# A nanobody at the surface of YedW

The starting design is a nanobody that lays all three of its binding loops against the transcriptional regulatory protein YedW from the Patescibacteria group, possibly represented here by one domain. Every structure and binding outcome below is a computed prediction, and nothing has been measured.

Target sequence: MKEEKDKKVILIVEDELPLQKVLTEKLSHEGYLIIQAYNGKEGFDLALREKPDLILLDILMPVMDGGAMLEKLRADEWGKKAKVIIITNLADKEADNETKKYDVNDFLIKSDCKITDIVKKINETLKN

Starting nanobody: QVQLQESGGGLVQAGGSLRLSCATSTHLSNILRVAWFRQAPGKEREFVAVLYLRSGDTDYANSVKNRFTISRDNAKNTVYLQMNSLKPEDTAVYYCAADVLYTEYLDAEEFDNWGQGTQVTVSS

Folding the sequences together gives this model.
């Protein structure tokens, strides 16, 4: 019997096209609705418009980097409670400094994670 | 895939009104946006209106602003286009389109789910 439930919405903020596509394909297959942003400005505007259940954010992007997006998001009434998982290329030491600075649900380093690990973390975060 | 079915088209005198309906095969809560496009003979499909279903935000083409209103009825899984003060240049086949994945762009190429269209003819 097929259950009809409201699908969770994920905003993926990632300027690297291959990664954006793979994340979108994998998460759509899991039953999520996907909104794509390719820079921090698009990500911020879409976050406030759509109020996604989770934001998957690459913090190091060239135009309005993810850190600046996150700061603006946390200044907003809805945005200060938004669920965020950061994905990043930061080296372990730089990542440690940045992770303590942000109020987020998790940090994932791209070089340390398979796509399936990212999907698993998202599924766990959206169960709470 | 979302299945879409338009209805409500017809022949109307200039200055008149019509309401188009776009029935969806899924709950509107599982659709991110619904848009109306139109295509007159010999022209490309052009944007008319969009409803962002989670926020309730709307946007309109300049040519229909203040005359057309997009709205919804969640209980009926239906999105509407109320068309007032109709002009002969509004004559077209009207299509609804929906996305469950989107970026910010409103070009017709950005929509993957389309209805079959309903004809609107405005006579002078």
């Amino acid at each position: 019997m097929k259950e009809e439930k409201d699908k969770k919405v994920i905003l993926i903020v990632e300027d690297e096209l291959p990664l954006q596509k793979v994340l979108t394909e994998k998460l759509s297959h899991e039953g999520y609705l996907i909104i794509q942003a390719y820079n921090g400005k698009e990500g911020f505007d879409l976050a406030l418009r759509e109020k996604p259940d989770l934001i998957l954010l690459d913090i190091l992007m060239p135009v309005m980097d993810g850190g600046a997006m996150l700061e603006k998001l946390r200044a907003d009434e809805w945005g200060k409670k938004a669920k965020v998982i950061i994905i990043t290329n930061l080296a372990d030491k730089e990542a440690d400094n940045e992770t303590k600075k942000y109020d987020v649900n998790d940090f994932l380093i791209k070089s340390d994670c398979k796509i399936t690990d990212i999907v698993k973390k998202i599924n766990e975060t959206l169960k709470n | 895939q979302v299945q879409l079915q338009e209805s409500g088209g017809g022949l109307v005198q200039a200055g008149g009104s019509l309401r188009l309906s776009c029935a969806t095969s899924t709950h509107l809560s599982n659709i991110l946006r619904v848009a109306w496009f139109r295509q007159a003979p010999g022209k490309e499909r052009e944007f008319v209106a969009v409803l962002y279903l989670r926020s309730g935000d709307t946007d309109y083409a300049n040519s229909v602003k203040n005359r057309f209103t997009i709205s919804r009825d969640n209980a009926k899984n239906t999105v509407y286009l109320q068309m007032n003060s109709l002009k002969p240049e509004d004559t077209a086949v009207y299509y609804c389109a929906a996305d469950v994945l989107y970026t910010e762009y409103l070009d017709a190429e950005e929509f993957d789910n389309w209805g079959q269209g309903t004809q609107v003819t405005v006579s002078s």

Numbering runs sequentially along each chain and follows no antibody scheme. CDR1 meets the target's N-terminal loop, from Glu4 to Lys7, and the strand residues Val9 and Leu33. CDR2 sits by the helix bearing Arg49 and Glu50, while CDR3 pairs its backbone with the target's strand at Ile34 and Gln36. Each round makes one edit to the reference, the best design so far.

## The face of the Arg49 helix

In round 1, Tyr52Asp leaves the reference as by far the better predicted binder. The binder's Tyr52, in CDR2, rests against the target's Arg49, and with aspartate the complex cannot be modelled with confidence. An acid might seem a natural partner for arginine, but it probably cannot replace the broad surface of the ring.

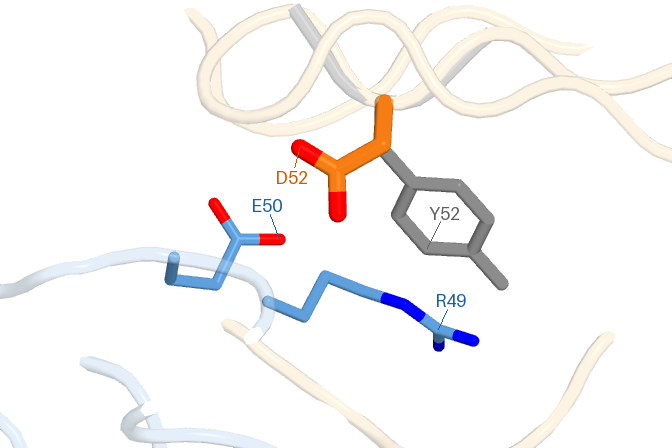
Tyr52Asp laid onto the reference pose near the target's Arg49 and Glu50, with the old side chain gray, the new one orange and target residues blue. Each close-up shows one of several predicted models, with close polar atoms joined by dashes; the discussion ignores those that don't recur across predictions.

Round 2 tries Tyr52Ser, and predicted binding is greatly diminished. No reliable placement emerges here either. Serine keeps a hydroxyl but is far shorter, which suggests that the contact with the target's Arg49 depends on bulk.

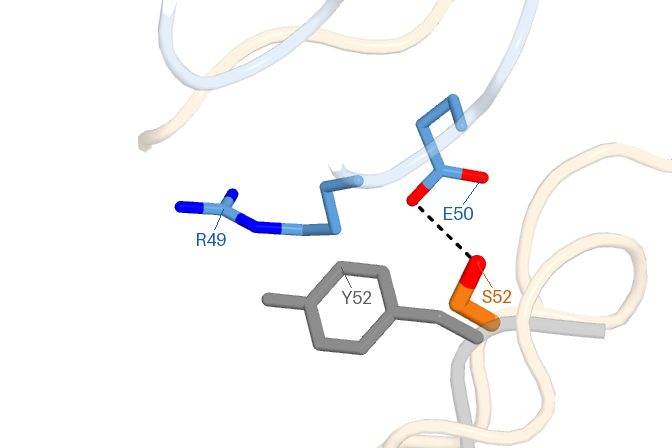
Tyr52Ser beside the target's Arg49 and Glu50.

Round 3, Tyr102Asn, gives a binder expected to be far looser than the reference. In CDR3, Tyr102 makes backbone hydrogen bonds with the target's Ile34 and Gln36, lies against Ile35, Leu46 and Glu50, and hydrogen-bonds to Glu50. The variant has no dependable pose. Asparagine could in principle make the same backbone bonds, so the likely problem is a small polar side chain in a largely nonpolar site.

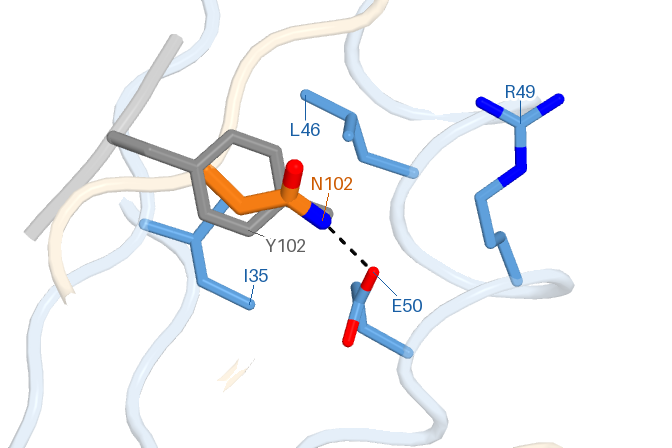
Tyr102Asn among the target's Ile35, Leu46, Arg49 and Glu50.

Set against the reference, the Tyr52Glu variant of round 4 ranks far lower for predicted binding. The ring's contact with the target's Arg49 again gives way to an uncertain complex. A longer acid does not help, perhaps because Arg49 already pairs with the binder's Asp57 and the target's own Glu50 is close.

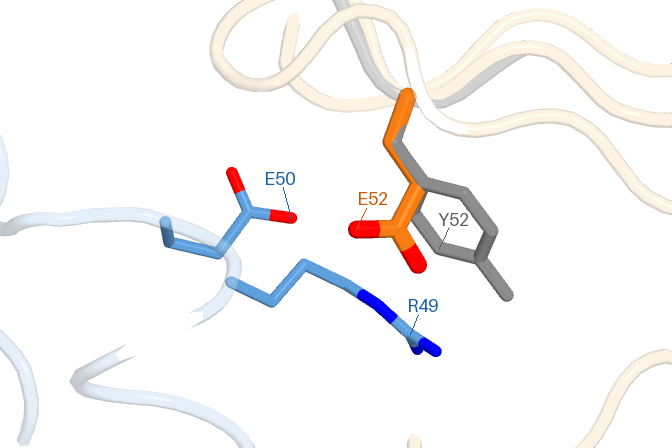
Tyr52Glu laid onto the reference pose near the target's Arg49 and Glu50.

## Where CDR1 and CDR2 meet the target

Round 5 brings Asn30Leu, which is predicted to underperform the reference badly. Asn30 in CDR1 hydrogen-bonds to the backbone of the target's Lys5 and Lys7 and leans on Lys7. Leucine is similar in size but has no amide to offer that backbone, which may be why the variant finds no convincing position.

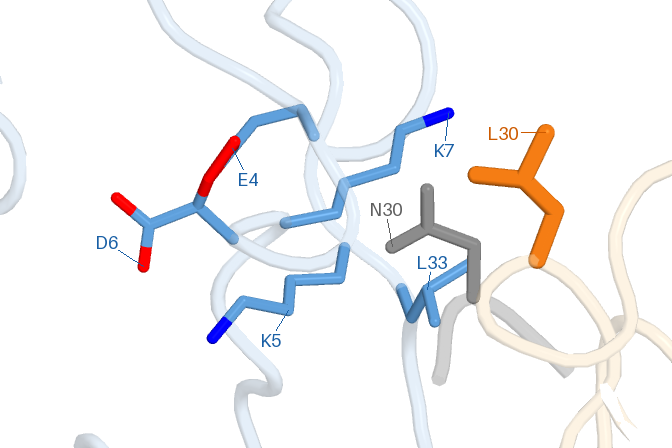
Asn30Leu by the target's loop from Glu4 to Lys7, with Leu33.

With Tyr52Arg in round 6, the nanobody is predicted to bind more loosely. The new arginine still lies against the target's Arg49, as tyrosine did, but brings two positive charges together. Its long chain and flat tip plausibly preserve some packing, making the loss milder than with the other replacements, while repulsion takes a toll.

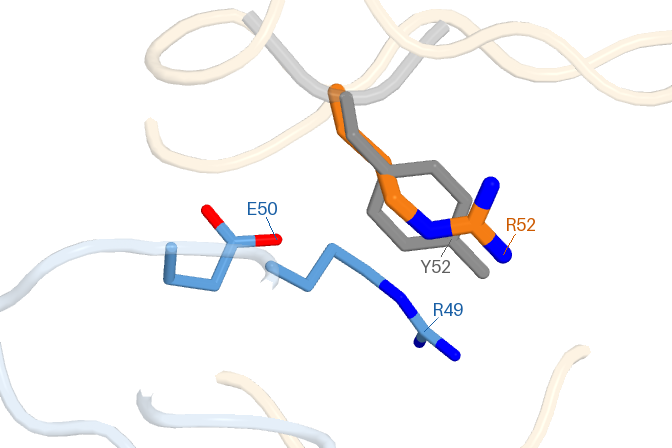
Tyr52Arg next to the target's Arg49 and Glu50.

Round 7 makes Leu32Met, and the reference remains much the stronger predicted binder. Leu32 of CDR1 nestles against the target's Val9 and Leu33, whereas the methionine variant cannot be placed reliably. Both side chains are hydrophobic, so leucine's branched shape may matter, though the contacts do not explain so large a loss.

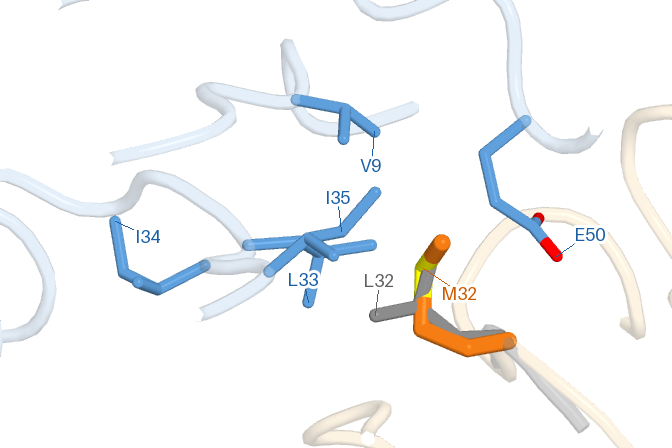
Leu32Met near the target's Val9, Leu33, Ile34, Ile35 and Glu50.

## Along the strand and beyond the helix

Round 8 introduces Thr103Tyr, and predicted binding is enhanced. Threonine at this CDR3 position only grazes the target's Gln36 and Tyr38. Tyrosine lies against both and reaches Glu42, with which it packs and forms a hydrogen bond. The larger side chain appears to use surface that threonine leaves open. Elsewhere, the binder's Glu104 no longer sits close to the like charge of the target's Asp45, which may also help. The edit is carried into the reference.

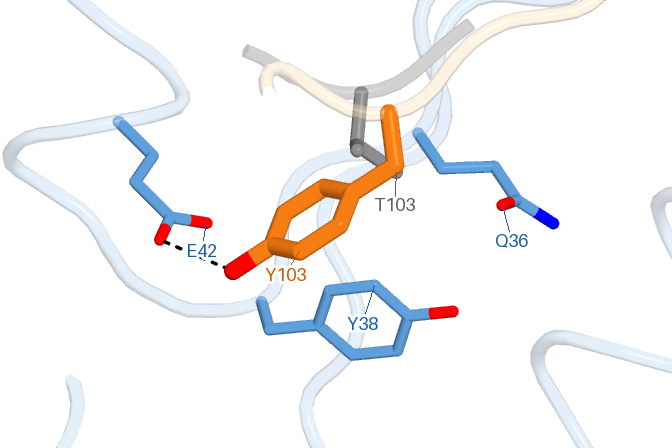
Thr103Tyr with the target's Gln36, Tyr38 and Glu42.

Round 9, Arg54Ile, yields a binder expected to be much weaker than the new reference. Arg54 in CDR2 touches the target's Val9 and hydrogen-bonds to the backbone of Glu50 and Lys51, where the helix ends. Its salt bridge to Asp53 in the starting model is absent from this reference. Isoleucine gives no trustworthy pose, presumably because it might suit Val9 but cannot donate those bonds.

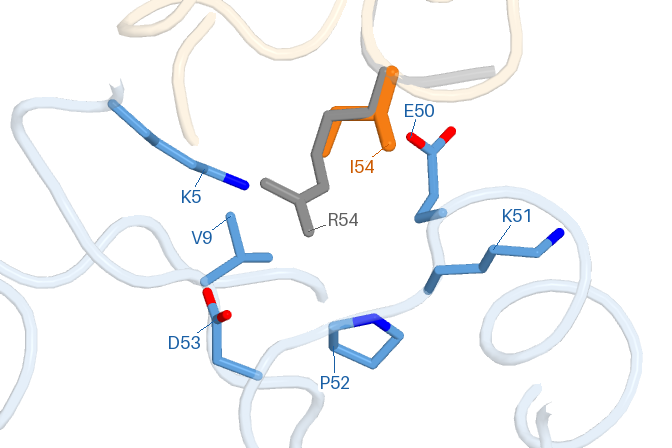
Arg54Ile near the target's Lys5, Val9 and residues Glu50 to Asp53.

Compared with the reference, Arg54Gln in round 10 ranks far lower for predicted binding. Arginine's contacts with the target's Val9, Glu50 and Lys51 have no clear counterpart, since the placement is uncertain. Glutamine can donate hydrogen bonds but is shorter and neutral, so reach or charge seems to matter too.

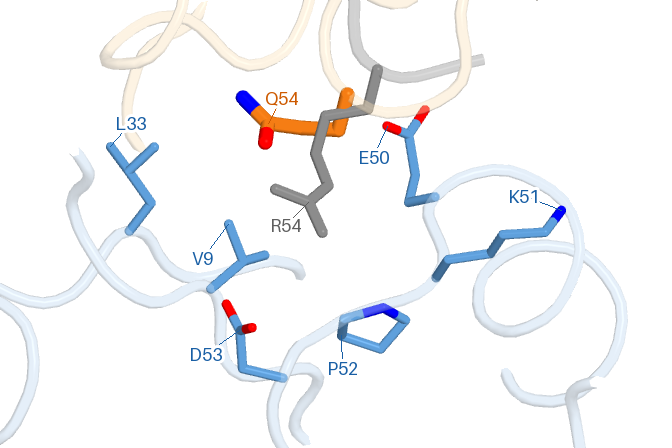
Arg54Gln among the target's Val9, Leu33 and residues Glu50 to Asp53.

The edit in round 11 is Leu101Ile, which is predicted to outperform the reference. Leucine at this CDR3 position now contacts the target's Thr24 and Ile34. Isoleucine keeps both and restores a contact with Gln36 seen in the starting model, while the binder's His27 regains its packing against the target's Glu4. Branching nearer the backbone favors an extended chain and may suit a residue paired alongside a strand. Ile101 joins Tyr103 in the reference.

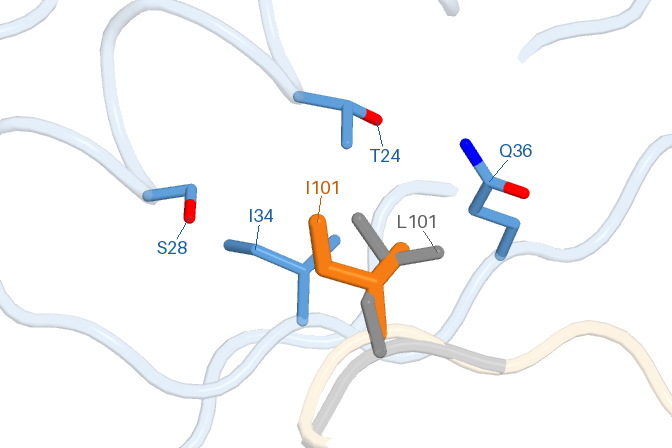
Leu101Ile with the target's Thr24, Ser28, Ile34 and Gln36.

## The target's loops and the helix beside them

Once Asn30Lys is made in round 12, the nanobody is expected to bind far more loosely. The reference's Asn30 hydrogen-bonds to the target's Glu4 as well as the backbone of Lys5 and Lys7. With lysine, the prediction settles on no secure arrangement. As with leucine, loss of the compact amide is the likely cause, and a positive charge beside two target lysines may add to it.

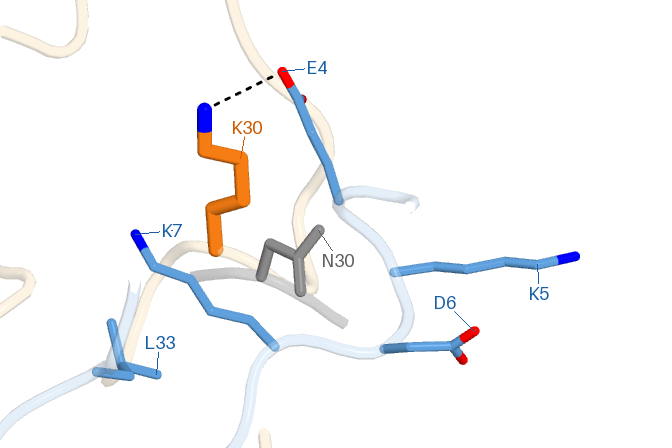
Asn30Lys by the target's loop from Glu4 to Lys7, with Leu33.

Round 13 tests Arg54Tyr, and the reference stays far ahead in predicted binding. The tyrosine variant cannot be positioned with confidence. A rigid, neutral ring seems unable to reproduce the way arginine both touches the target's Val9 and bonds to the backbone of Glu50 and Lys51.

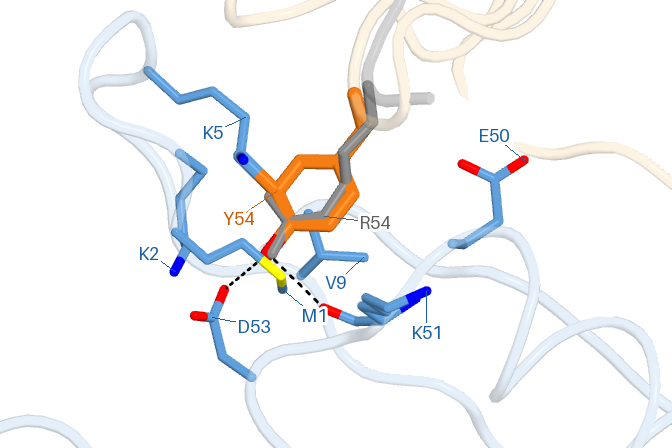
Arg54Tyr near the target's Lys5, Val9, Glu50, Lys51 and Asp53.

Round 14 tries Tyr102Met, and predicted binding is roughly preserved. Methionine keeps the backbone bonds to the target's Ile34 and Gln36 and the packing against Ile35 and Glu50, but gives up the Leu46 contact and the hydrogen bond to Glu50. The binder's Asp57 also loses its salt bridge to Arg49, and its Glu104 again approaches the target's Asp45. Given the asparagine result, nonpolar bulk appears to matter more here than the hydroxyl. The reference keeps Tyr102.

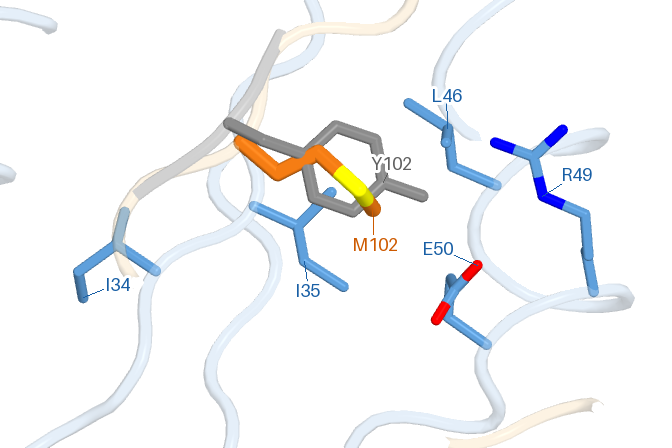
Tyr102Met among the target's Ile34, Ile35, Leu46, Arg49 and Glu50.

Round 15, His27Tyr, gives a binder expected to be on par with the reference. Histidine in CDR1 contacts the target's Glu4 through packing and a backbone hydrogen bond, whereas tyrosine rests on Lys5. The binder's Ser29 gains packing and a hydrogen bond to the backbone of the target's Asp6, and Asn30 trades its bond to the Lys5 backbone for one to that of Glu4. These exchanges seem to balance, and His27 stays.

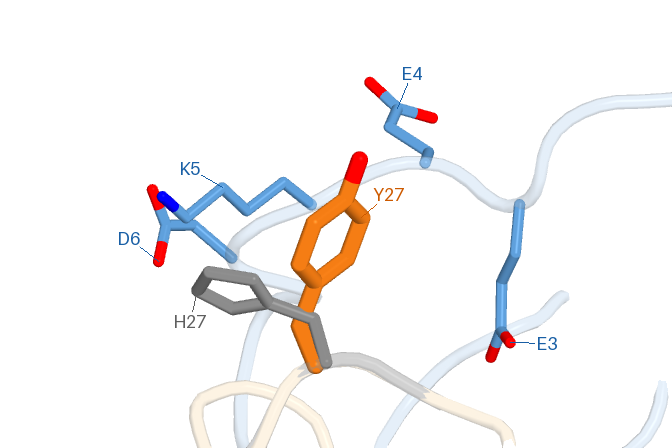
His27Tyr beside the target's Glu3, Glu4, Lys5 and Asp6.

Against the reference, Ser29Arg in round 16 ranks about equally for predicted binding. Serine in CDR1 hydrogen-bonds to the target's Asp6, while arginine lies against it and forms a salt bridge. Such a pair on a loop may gain little once competition from water and lost flexibility are counted. The edit is not kept.

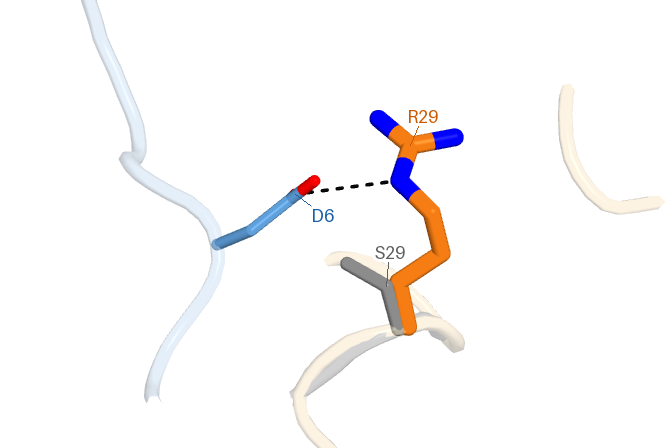
Ser29Arg with the target's Asp6.

## What the YedW surface asks of a binder

The best design carries Leu101Ile/Thr103Tyr. It is predicted to bind far better than the start, although its modelled interface is only moderately confident.

Final nanobody: QVQLQESGGGLVQAGGSLRLSCATSTHLSNILRVAWFRQAPGKEREFVAVLYLRSGDTDYANSVKNRFTISRDNAKNTVYLQMNSLKPEDTAVYYCAADVIYYEYLDAEEFDNWGQGTQVTVSS

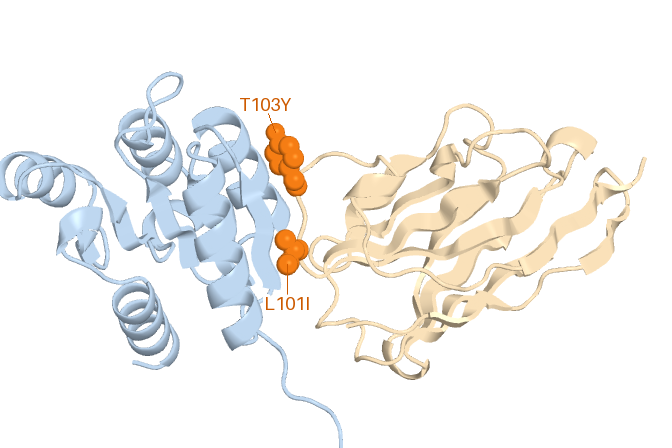
The whole final complex, with the target pale blue, the binder pale orange and the side chains that differ from the start as orange spheres.

The predictions favor a CDR3 paired with the target's strand at Ile34 and Gln36. Along it, they prefer isoleucine at binder position 101, a large, mostly nonpolar residue such as tyrosine or methionine at 102, and a tyrosine at 103 that reaches the target's Tyr38 and Glu42.

In the other loops, they favor keeping the binder's Asn30 for the backbone of the target's N-terminal loop, Leu32 for the patch at Val9 and Leu33, Tyr52 as a broad surface against Arg49, and Arg54 for the backbone at the helix end. Binder positions 27 and 29 each tolerate the one replacement tried, without gain.

The predictions argue against small or charged residues at binder position 52, a small polar residue at 102, and giving up the amide at 30 or the arginine at 54. Even the conservative methionine at 32 is disfavored.